The target is a DUF2914 domain-containing protein from Campylobacterales: MKKILLFMLLLSLSLFAQENKPEVDCLILEDENSIICKYILSRETTDKNITFEWIDPEGNVSRTKDVVVLSNHGSAYDFRYINGRQKGIWTFRVIDNNQIYKTEFEIK

The starting binder is a 122-residue nanobody: QVQLQESGGGLVQPGGSLRLSCAASGYTSRVGPMNWVRQAPGEGREWVSGIVAALDLTYYADSVKGRFTIARDNVKNTLYLLMDSLKSDDTAVYYCARNKYGSQYYIGYDYWGQGTQVTVSS

The site lies mostly on the target's strands, which present I36, Y77 and F79, while nearby loops supply acidic D31 and E32 and polar N72 and H73. All structures and changes in binding here are computed, not measured. Numbering runs sequentially along each chain, not by an antibody scheme. Each candidate is compared with the parent sequence, the best design so far.

Problem: Binder V52, in CDR2, rests against target Y77. Is binding lost with V52M?

Solution: Yes, predicted binding declines, and V52 stays. The candidate has no reliable pose, so its contacts are unknown. Methionine may be too long for the space valine fills.

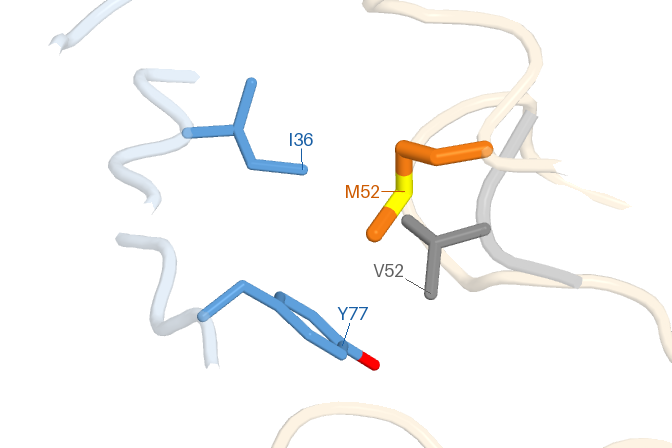
V52M beside target I36 and Y77, with the old side chain gray, the new one orange and target residues blue. Throughout, dashed lines are the polar contacts of just the one model drawn; the discussion ignores those that don't recur across predictions.

Problem: Binder R30, in CDR1, touches target L29, forms salt bridges with D31 and E32, and hydrogen-bonds to E32 through its backbone. How does R30T rate as a modification?

Solution: Neutral, by prediction, so R30 stays. Threonine keeps the backbone bond and adds its own hydrogen bond to target E32, perhaps offsetting the lost salt bridges.

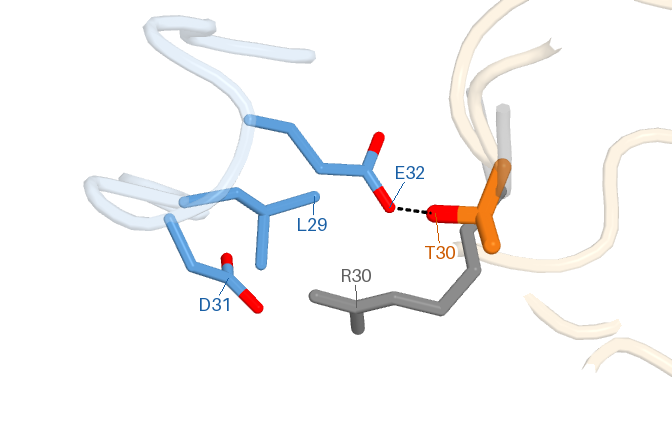
R30T with target L29, D31 and E32.

Problem: Binder Y105, in CDR3, has no lasting contact with the target. Does Y105P weaken binding?

Solution: No, it strengthens predicted binding and enters the parent sequence. Proline lies against target Y77. Elsewhere, binder P33 gains contact with Y77, binder Y101 meets F79, and the backbone of binder G102 bonds to target K65. Proline's rigid ring may hold CDR3 in a shape that suits the strands.

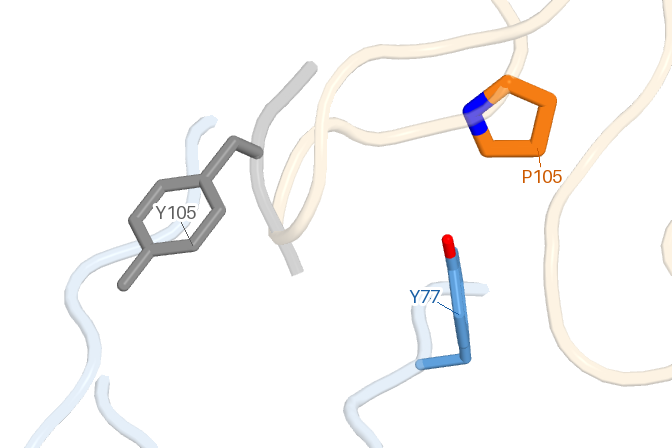
Y105P near target Y77, with the old binder laid onto the new pose.

Problem: Binder L57, in CDR2, sits against target K38 and S75. Could L57V give a tighter hold?

Solution: No, the modelled hold is looser, and L57 stays. Valine only grazes both residues, and binder Y59 loses contact with target H73. The shorter side chain probably lacks the reach.

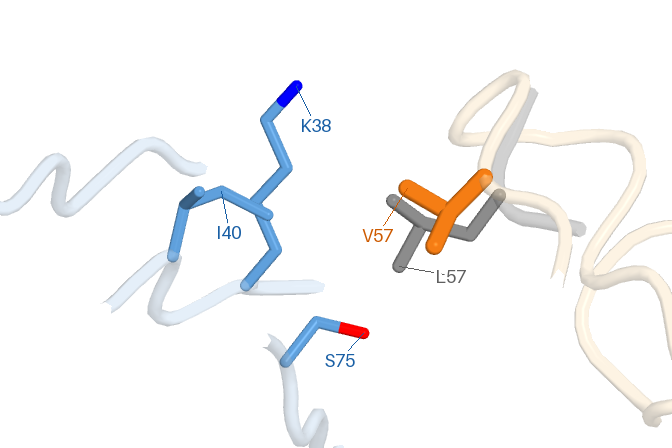
L57V with target K38, I40 and S75.

Problem: Binder Q104, in CDR3, now contacts target V67 and Y77 and hydrogen-bonds to the Y77 backbone. Is binding lost with Q104T?

Solution: Yes, computed binding declines, so the edit is dropped. Threonine merely brushes target V68 and Y77. Binder G102 loses its bond to target K65, and binder Y106 loses its bond to V68 and its contact with H73. Glutamine's reach to the target backbone seems to steady the surrounding loop.

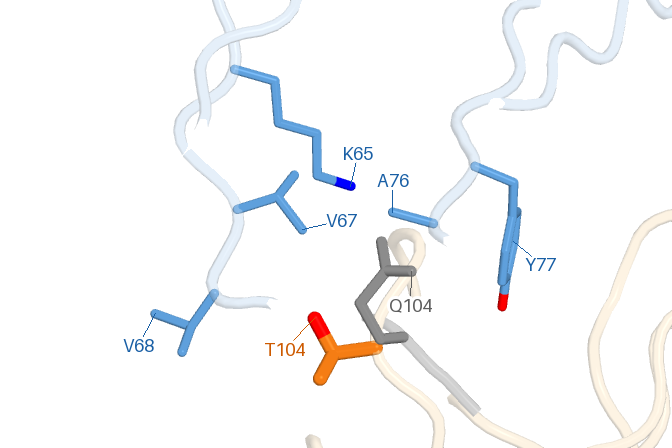
Q104T with target K65, V67, V68, A76 and Y77.

Problem: Binder L57 still meets target K38 and S75. How does L57Y rate?

Solution: Very harmful, by prediction, and leucine remains. No dependable pose emerges to explain this, though an aromatic ring may be too bulky here.

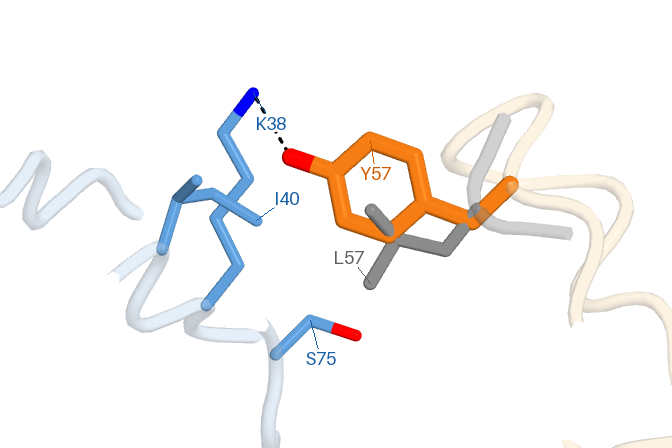
L57Y with target K38, I40 and S75.

Problem: Binder P33, in CDR1, leans on target Y77. Does P33A weaken binding?

Solution: No, it strengthens modelled binding and is carried forward. Alanine still touches Y77 and adds a hydrogen bond to it from its backbone, while binder Y101 gains one to the backbone of target F79. Proline has no backbone NH, so restoring that donor is a likely reason.

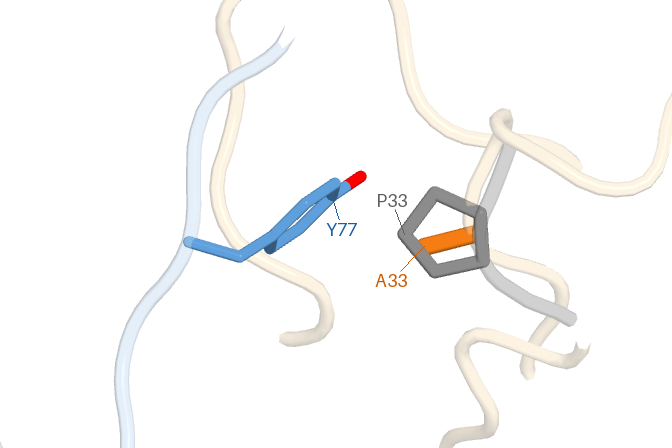
P33A beside target Y77.

Problem: Binder V31, in CDR1, nestles among target S34, I36 and F79. Could V31Y tighten the hold?

Solution: No, a far looser hold is predicted, and V31 stays. The candidate cannot be placed with confidence. Tyrosine probably overfills a largely nonpolar patch that accommodates valine.

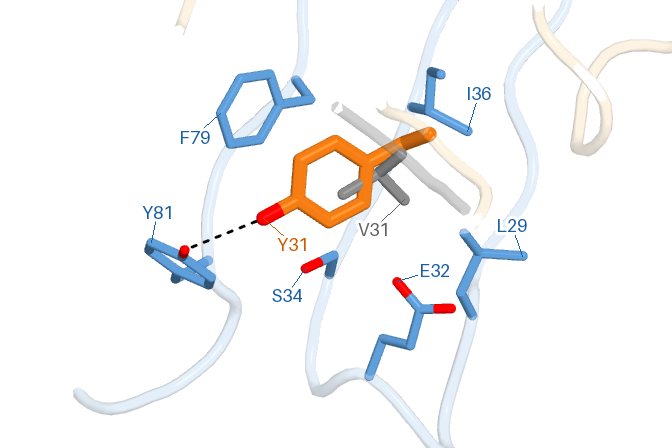
V31Y with target residues including S34, I36 and F79.

Problem: Binder I107, in CDR3, makes no consistent target contact. Is binding lost with I107E?

Solution: No, a large gain is predicted, and E107 joins the parent sequence. Glutamate only skims target V68, so the contacts do not explain the gain. A charged residue may suit a possibly exposed position better than a greasy one.

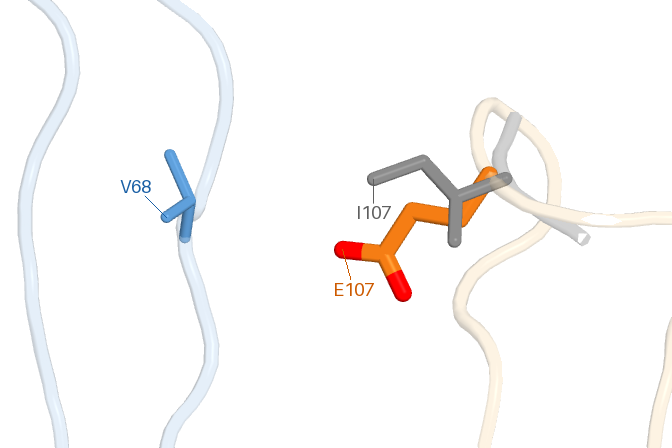
I107E near target V68.

Problem: In this parent sequence, binder L57 rests on target S75 alone. How does L57N rate?

Solution: Very harmful to computed binding, so it is set aside. Asparagine hydrogen-bonds to S75, but binder Y59 loses its packing against that residue. A polar bond apparently cannot replace leucine's nonpolar surface.

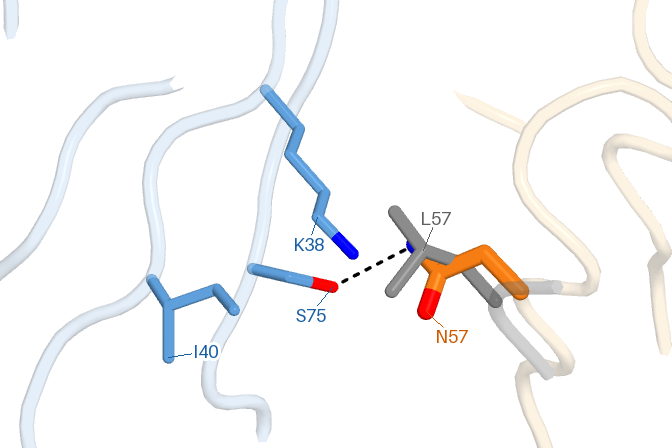
L57N with target K38, I40 and S75.

Problem: Binder R30 forms salt bridges with target D31 and E32, and also meets E32 through packing and a backbone bond. Does R30K weaken binding?

Solution: No, predicted binding looks unaffected, and R30 is retained. Lysine loses the salt bridges but keeps the other links to E32, which binder V31 now touches too. As with threonine, the backbone bond survives, suggesting that the salt bridges are dispensable.

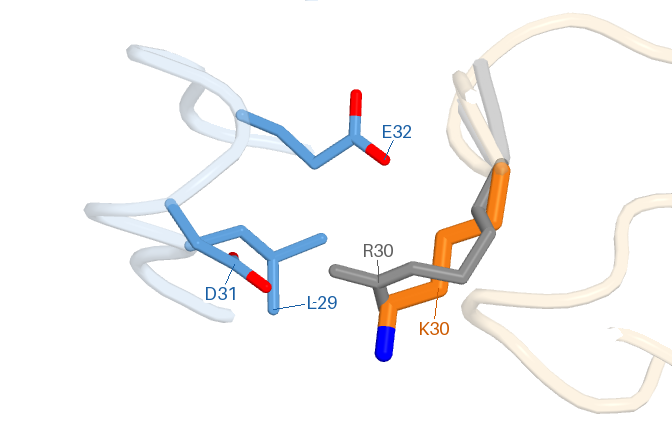
R30K with target L29, D31 and E32.

Problem: Binder G102, in CDR3, bonds through its backbone to target K65. Could G102T give a tighter hold?

Solution: No, the computed hold is much looser, and glycine stays. Threonine makes only glancing contact with target K65 and Y77. Binder Y27, Y59 and K100 pick up contacts, but binder A33 loses its bond to target Y77, A54 leaves I36, and Y59 leaves H73. The loop may need glycine's small size or flexibility to seat the binder.

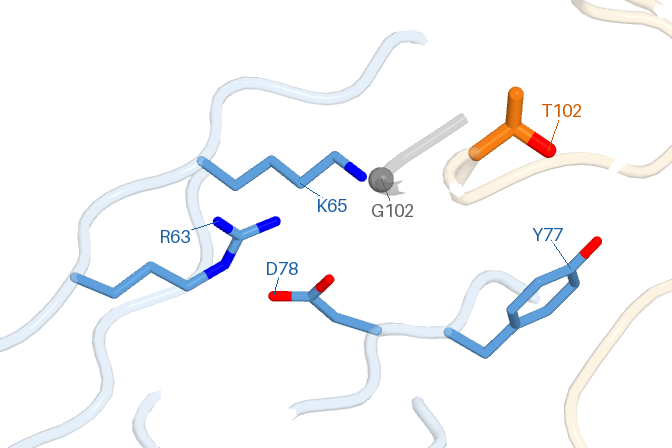
G102T with target R63, K65, Y77 and D78.

Problem: Binder Y101, in CDR3, lies against target R63 and F79 and hydrogen-bonds to the F79 backbone. Is binding lost with Y101V?

Solution: Yes, predicted binding falls sharply, so Y101 remains. Valine still touches F79 but loses R63 and the hydrogen bond, although binder L57 regains target K38. Tyrosine's broad ring and hydroxyl probably both contribute.

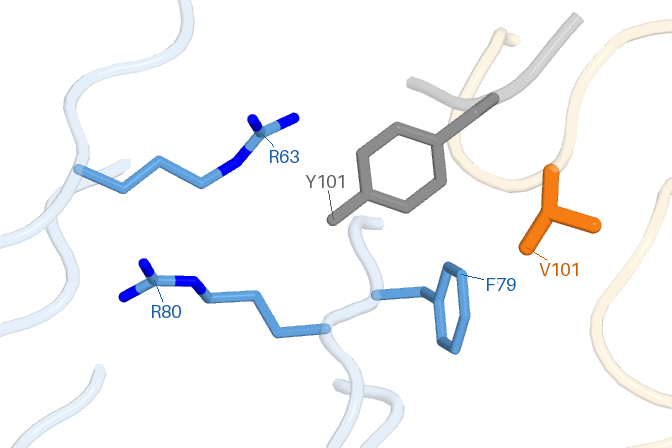
Y101V with target R63, F79 and R80.

Problem: With binder Y101 still spanning target R63 and F79, how does Y101P rate?

Solution: Harmful, by prediction, and the parent sequence stands. Proline keeps no stable target contact, while binder L57 again reaches target K38. Losing tyrosine's interactions is the likely cost, but the contacts do not explain why proline suffers less than valine.

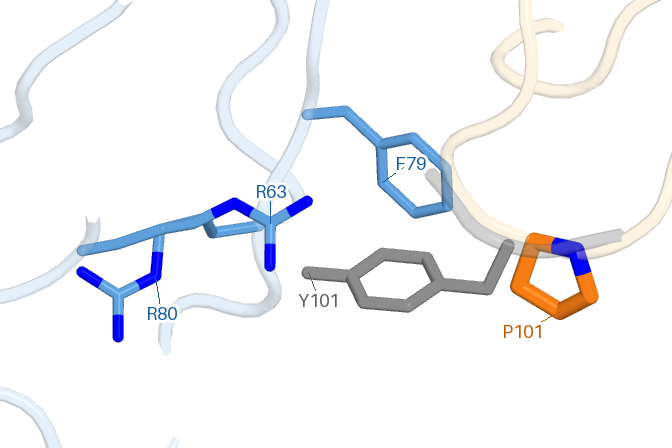
Y101P with target R63, F79 and R80.

Problem: Binder L57 contacts target S75. Does L57I weaken binding?

Solution: No, modelled binding looks about the same, and leucine is kept. Isoleucine touches both K38 and S75 on the target. Given the valine, tyrosine and asparagine results, this position seems to prefer an aliphatic side chain of leucine's size.

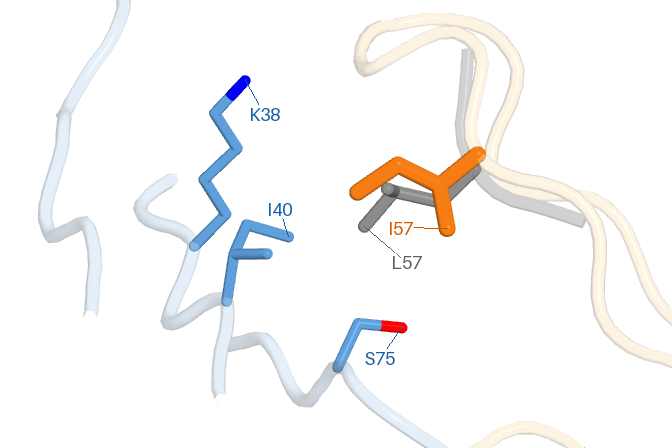
L57I with target K38, I40 and S75.

Problem: Binder Q104 lies along target V67, A76 and Y77 and bonds to the Y77 backbone. Could Q104W tighten the hold?

Solution: No, a far looser hold is expected, and Q104 stays. Tryptophan touches the same residues without the hydrogen bond. Binder V31 gains target S34, but binder A33 and D62 lose their bonds to target Y77 and N72, and binder W47 leaves H73. As with threonine, losing glutamine's bond may unsettle the interface, and here bulk probably adds strain.

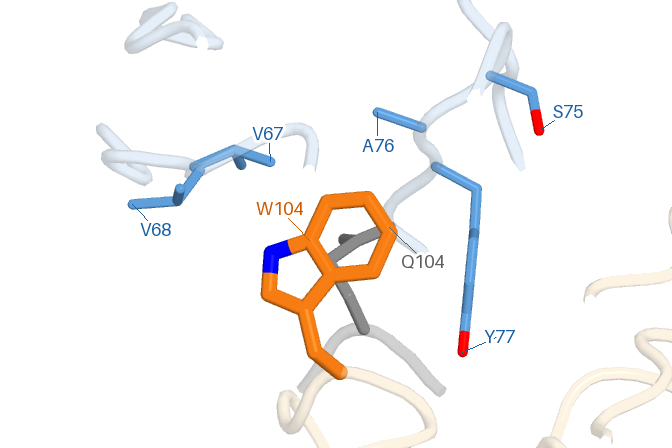
Q104W with target V67, V68, S75, A76 and Y77.

The best design overall is P33A+Y105P+I107E, with a confidently modelled interface and far better predicted binding than the start: QVQLQESGGGLVQPGGSLRLSCAASGYTSRVGAMNWVRQAPGEGREWVSGIVAALDLTYYADSVKGRFTIARDNVKNTLYLLMDSLKSDDTAVYYCARNKYGSQPYEGYDYWGQGTQVTVSS

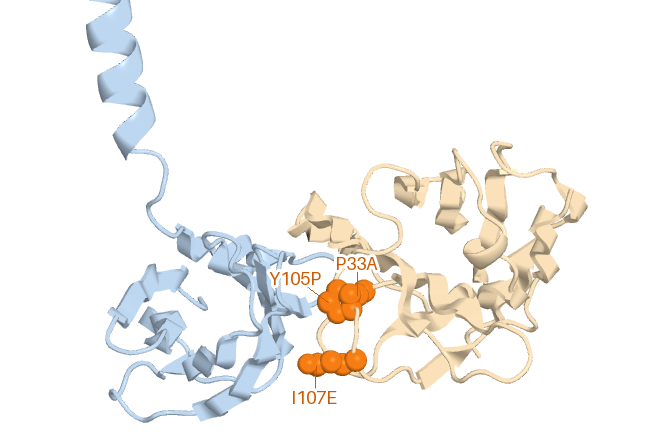
The final complex, with the target pale blue, the binder pale orange and the side chains of P33A+Y105P+I107E as orange spheres.

What does this target want from a binder? The predictions favor one that surrounds target Y77 and F79 and hydrogen-bonds to their strand. In the binder's CDR3, that means tyrosine at 101 and glutamine at 104 to reach the target backbone, glycine at 102, and proline at 105 against Y77. They also favor alanine at 33, with its backbone free to bond, and glutamate at 107, for reasons the contacts leave open.

In CDR1 and CDR2, they favor modest aliphatic side chains: valine at binder positions 31 and 52, and leucine or isoleucine at 57. Position 30 tolerates arginine, lysine or threonine. They disfavor added bulk at 31, 52 and 102, a shorter, polar or aromatic residue at 57, and replacements at 101 or 104 that give up the hydrogen bonds to the target backbone.